# Nanobody recognition of a Clostridium DUF1292 domain-containing protein

Target, the DUF1292 protein: MSEKRKMTFTDENGEKVDYTILDQLLLNSKEYVVMAPVGNEQNIEIYKMLFDAKLNESLEAVESESEISMVKKAAHIS

Starting nanobody: EVQLVESGGGLVQAGGFLRLSCELRGSISGSNTVAWFRQAPGKEREFVAGMLGGNIYIEFVKGRFTISRDNAKSTVYLQMSSLKPEDTAIYFCARKKIPSLFFEPEYFDYWGRGTQVTVSS

The site lay mainly on the target's β-strands. Nanobody Y57, E59 and V61, running from CDR2 into the framework, paired backbone to backbone with target T8, K6 and K4. CDR3 covered a patch including target Q24, E31, V33 and M49, while CDR1 hydrogen-bonded to target N56 and E57.

All structures and binding outcomes here were computed, and none was measured. Numbering is sequential along each chain, and residues belong to the nanobody unless marked as the target's.

## 1. I58→W

Tryptophan at this CDR2 position greatly underperformed the starting design in silico. I58 had packed against target R5, M7 and I21, whereas the candidate could not be placed reliably. The indole was probably too large to fit beside the paired strands.

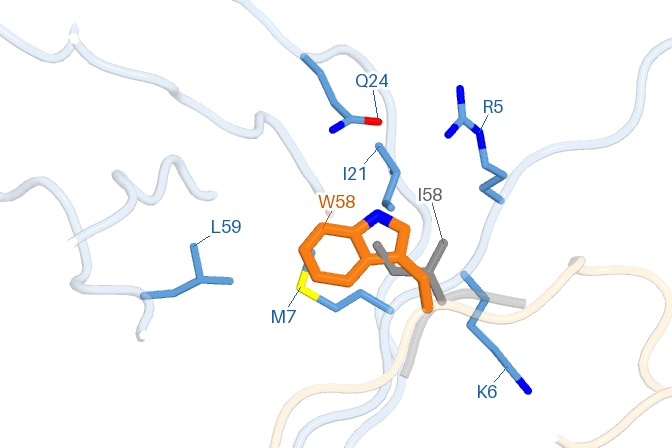
I58→W near target R5, M7 and I21, with the old side chain gray, the new one orange and target residues blue. Here and below, any dashes link polar atoms that lie close in one sampled model; the text goes by what most predictions agree on, which may be fewer bonds.

## 2. G54→V/P99→D/S100→E

Predicted affinity decreased steeply, and no dependable complex emerged. G54 in CDR2 had only grazed target E57, while in CDR3, P99 had rested on target F51 and E57 and S100 had hydrogen-bonded to target E31. Two new carboxylates facing glutamates suggest repulsion, although the valine may also have contributed.

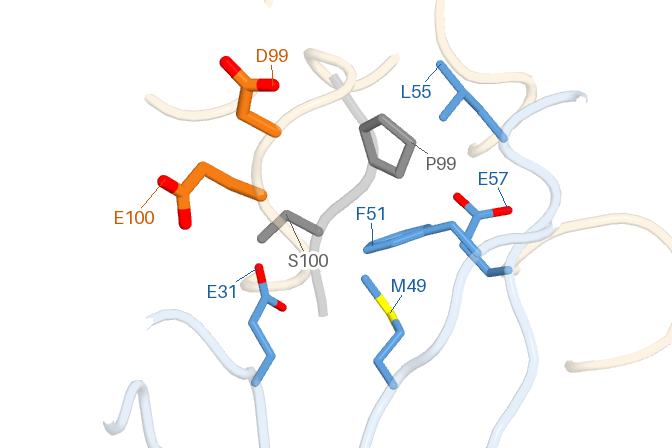
P99→D/S100→E laid onto the earlier pose, near target E31, F51 and E57.

## 3. N32→G

The modelled interface improved, making this CDR1 candidate the running best. Glycine gave up a hydrogen bond to target N56; S100 also lost its bond to target E31, and L101 its packing against target L59. These losses do not explain the gain, which may reflect glycine's greater backbone freedom.

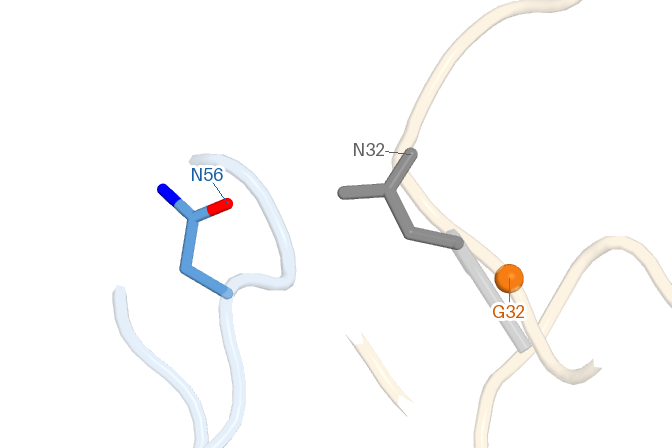
N32→G beside target N56.

## 4. Y57→D

Aspartate in CDR2 sharply lowered predicted affinity and left the binding mode uncertain. Y57 had both packed against target T8 and paired with its backbone. Aspartate is a poor strand former and may have unsettled that pairing.

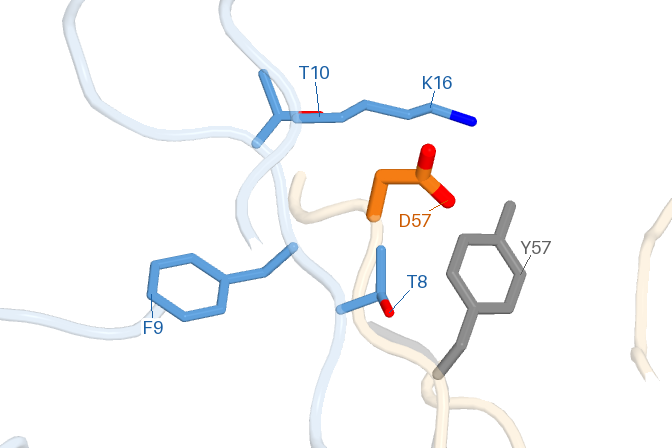
Y57→D laid onto the earlier pose, near target T8 and K16.

## 5. I56→R

With this CDR2 substitution, the modelled interface deteriorated severely. I56 had made nonpolar contacts with target M7 and L59, and arginine yielded no credible arrangement. A long, charged side chain presumably suited that hydrophobic surface poorly.

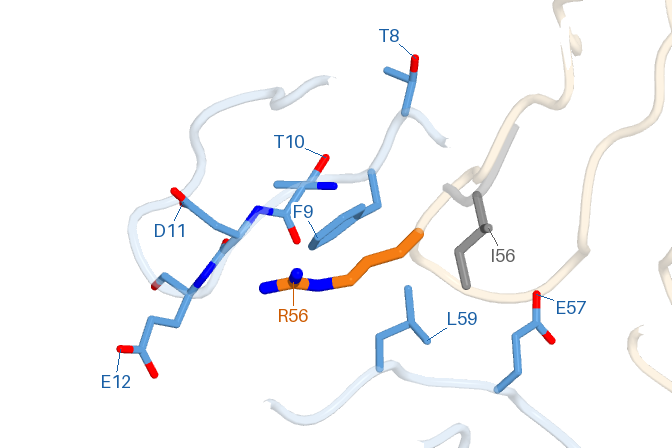
I56→R laid onto the earlier pose, near target F9, E57 and L59.

## 6. Y57→R

Predicted affinity was essentially unchanged, and the running best kept its tyrosine. Arginine preserved both the backbone bond and the packing with target T8, despite approaching the like charge of target K16. An aromatic ring therefore appeared unnecessary here.

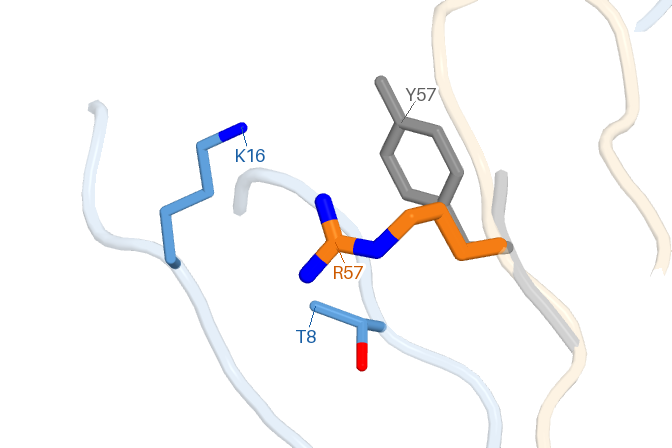
Y57→R beside target T8 and K16.

## 7. S100→H

This CDR3 candidate underperformed by a wide margin in silico. In the running best, serine only brushed target E31 and M49, yet histidine left the complex poorly defined. A lightly contacting position may still have little room for a ring.

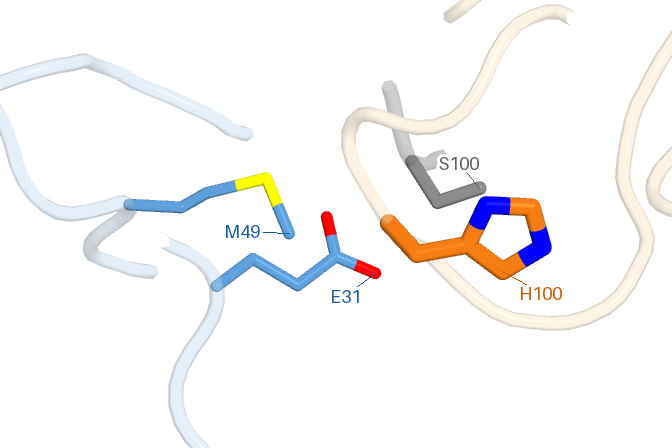
S100→H beside target E31 and M49.

## 8. I58→Y

Tyrosine brought a large decrease in predicted affinity. No reliable arrangement replaced the packing of I58 against target R5, M7 and I21. Together with the tryptophan result, this suggested a space that accepts a compact aliphatic group but not a large aromatic one.

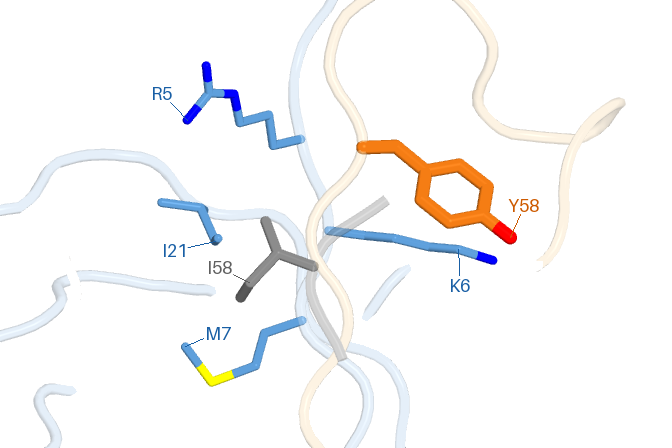
I58→Y laid onto the earlier pose, near target R5, M7 and I21.

## 9. Y57→H/F102→N

The modelled interface deteriorated greatly, leaving the new contacts undetermined. Y57 had lain against target T8, and F102 in CDR3 against target Q24, L25 and E31. Because position 57 had tolerated arginine, loss of the broad phenyl surface is a plausible cause, but neither substitution was tested alone.

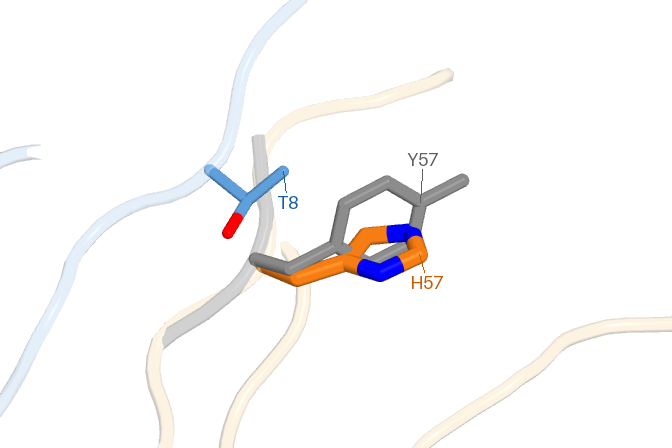
Y57→H beside target T8.

## 10. I28→T/Y57→Q/L101→I

This candidate outperformed the running best in silico, and all three substitutions were carried forward. Position 28 in CDR1 made no lasting contact before or after. Q57 kept the backbone bond to target T8 without tyrosine's packing.

I101 retained backbone hydrogen bonds to target Q24 and E31, but packed against target E31 where leucine had met target M7, V33 and M49. In CDR2, L52 gained contact with target L59, and I56 with target F9. That added nonpolar packing may have helped, though no single substitution can be credited.

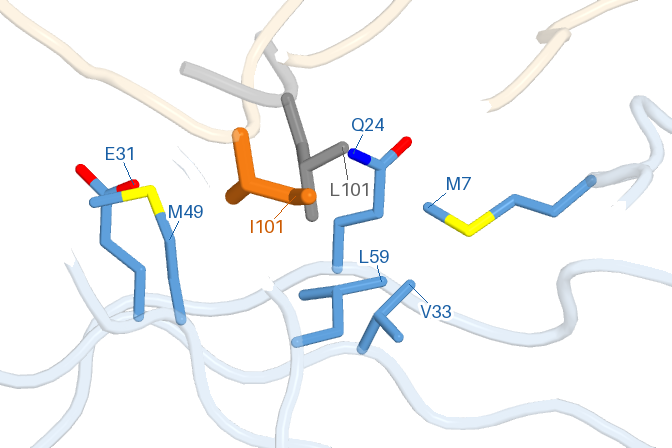
L101→I among target M7, Q24, E31, V33 and M49.

## 11. Q57→N/P99→L/I101→L

Predicted affinity fell far below that of the new running best, with no trustworthy placement. Q57 had paired with target T8, P99 had packed against target F51, L55 and E57, and I101 against target E31. Leucine had been accommodated at 101 before, so asparagine's weak strand preference or the loss of proline's rigidity seems the likelier cause.

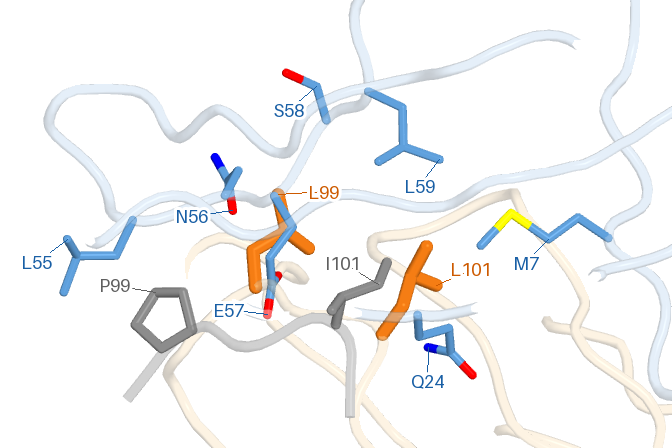
P99→L/I101→L laid onto the earlier pose, near target M7, Q24, L55 and E57.

## 12. S31→G/G32→D

These CDR1 substitutions left predicted affinity about level and were not kept. Position 31 skimmed the target around its N56 both before and after, while D32 lost glycine's faint contacts. Elsewhere, T33 lost its hydrogen bond to target E57, P99 its packing there, and L52 its contact with target L59, all without evident net cost.

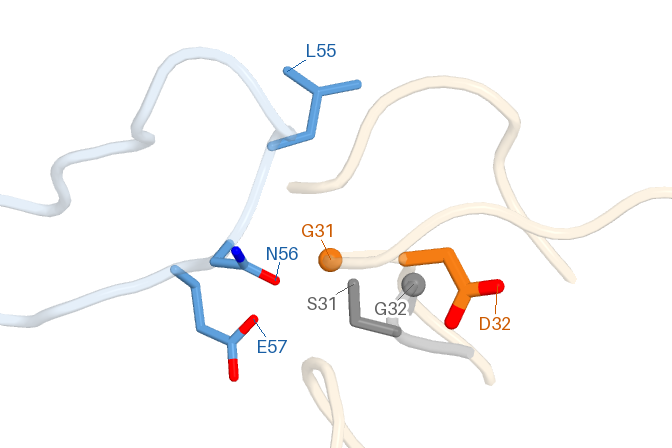
S31→G/G32→D near target L55, N56 and E57, with the old binder laid onto the new pose.

## 13. S100→M/I101→L/F102→Y

The three CDR3 substitutions underperformed heavily in silico. M100, like serine, made only glancing contact, and L101 returned to target V33 and M49. Y102 exchanged phenylalanine's packing across target Q24, L25, L26 and E31 for a hydrogen bond to the backbone of target L26.

N55 gained a bond to target T10, but T33, L52 and I56 lost contacts with target E57, L59 and F9, respectively. The new polar bonds apparently did not repay these losses.

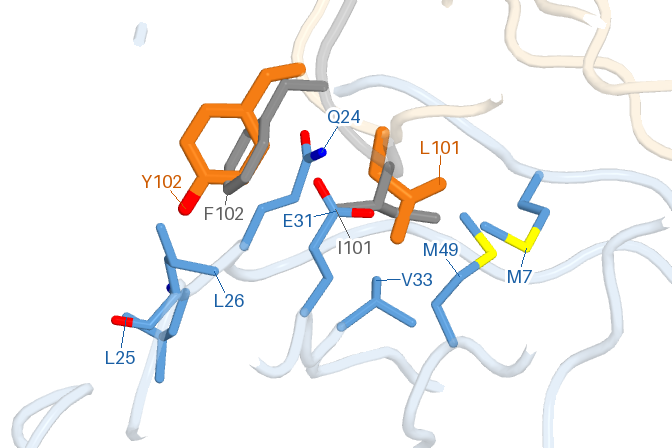
I101→L/F102→Y among target Q24, L25, L26, V33 and M49.

## 14. S31→V/Q57→R/P99→L

Predicted affinity decreased. V31 lost a marginal contact with target N56, and R57 packed against target T8 near the positive charge of target K16. L99 kept proline's contact with target F51 but not those with target L55 and E57. Although S100 gained a bond to target E31, L52 and I56 also shed contacts, so thinner packing in both loops may explain the decline.

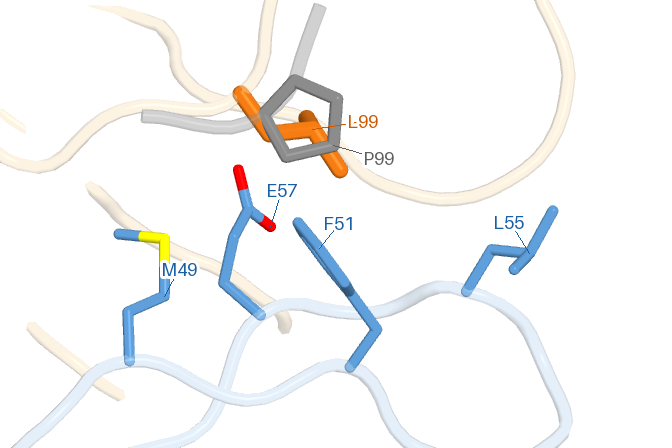
P99→L beside target F51, L55 and E57.

## 15. I56→S/I101→N

A severe deterioration of the modelled interface followed, and the nanobody found no convincing position. I56 had covered target M7, F9 and L59, while I101 had leaned on target E31. Two polar replacements probably removed too much hydrophobic surface, though their shares cannot be separated.

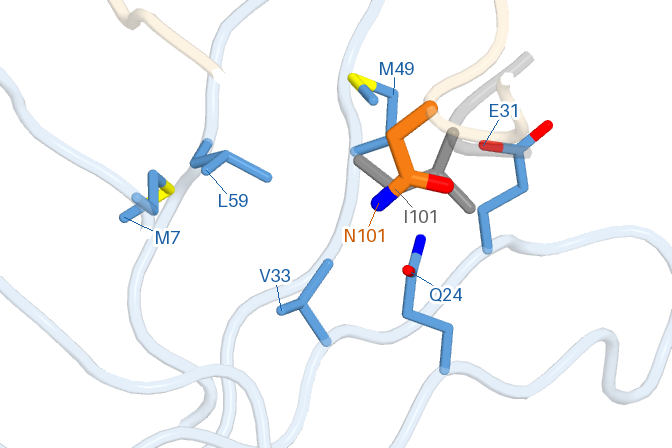
I101→N among target M7, Q24, E31 and V33.

## 16. S31→A/I101→E/F102→K

In silico, this candidate greatly underperformed, and its geometry remained unresolved. S31 had been peripheral, whereas I101 and F102 had gripped the patch around target Q24, L26 and E31. Burying charges there would probably be costly, especially a glutamate beside target E31.

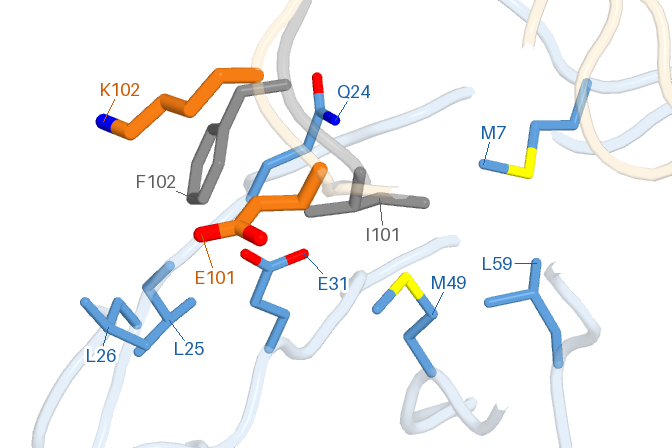
I101→E/F102→K laid onto the earlier pose, near target Q24, L26 and E31.

## 17. L52→T/I98→M

Predicted affinity increased, and both substitutions entered the running best. In CDR2, T52 replaced leucine's packing against target E57 and L59 with a hydrogen bond to target E57, a natural partner for a hydroxyl. In CDR3, where I98 had made no persistent contact, the longer, flexible methionine reached target F51 and L55.

The G54 backbone also bonded to target E57, S100 bonded to target E31, and K97 met target L55. These gains seemingly outweighed the lost contacts of T33 with target E57 and I56 with target F9, though neither substitution was isolated.

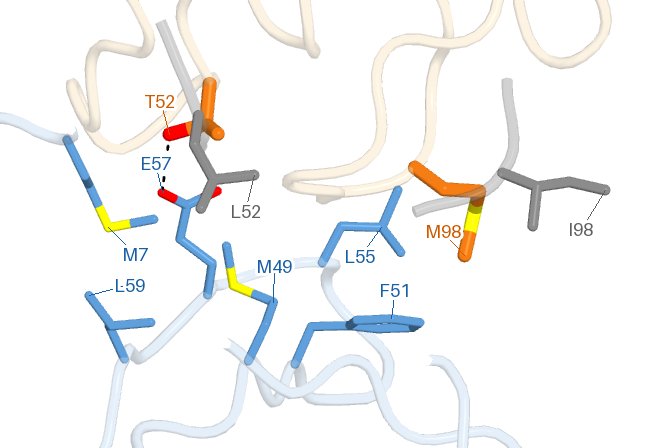
L52→T/I98→M near target F51, L55, E57 and L59.

## 18. G54→S/I101→F

The modelled interface deteriorated, and the pair was not retained. S54 bonded to the backbone of target E57, replacing the bond from glycine's own backbone. F101 kept its backbone bonds and reached target M49 and L59, but no longer packed against target E31. T52 gained packing with target E57, while K97 parted from target L55 and M98 from target F51. The larger ring may have displaced that end of CDR3, although serine could share responsibility.

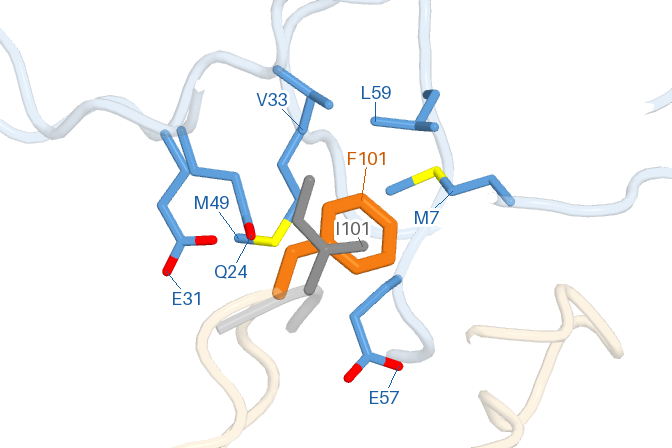
I101→F among target M7, E31, V33, M49 and L59.

## What the target favors

Candidate 17 was the overall best. It carried I28→T/N32→G/L52→T/Y57→Q/I98→M/L101→I and far outperformed the starting nanobody in silico, with a confidently predicted interface.

Final sequence: EVQLVESGGGLVQAGGFLRLSCELRGSTSGSGTVAWFRQAPGKEREFVAGMTGGNIQIEFVKGRFTISRDNAKSTVYLQMSSLKPEDTAIYFCARKKMPSIFFEPEYFDYWGRGTQVTVSS

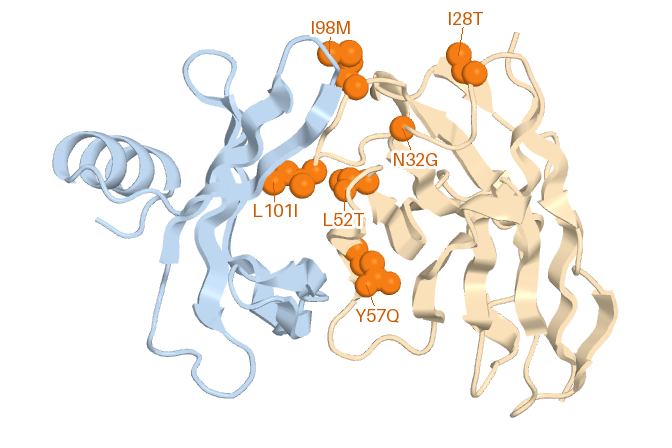
The final complex, with the target pale blue, the nanobody pale orange and side chains that differ from the start as orange spheres.

The predictions favored a strand pairing through positions 57, 59 and 61 with target T8, K6 and K4, supported by compact hydrophobic residues at 56 and 58 against target M7 and by framework F47 and F60 against target R5. Position 57 accommodated tyrosine, arginine or glutamine.

In CDR3, the preferred model placed methionine and proline at 98 and 99 against target F51 and L55, an aliphatic residue at 101, and phenylalanine at 102 across target Q24, L25 and L26. Small residues supplied hydrogen bonds to the target's glutamates: T52 and G54 to target E57, and S100 to target E31. Contacts from CDR1 appeared dispensable.

Single substitutions argued against large aromatics at 58, arginine at 56, aspartate at 57 and histidine at 100. Less certainly, because the changes came in groups, the predictions disfavored acidic residues facing target E31 and E57, replacement of P99, and polar or charged side chains at 101 and 102.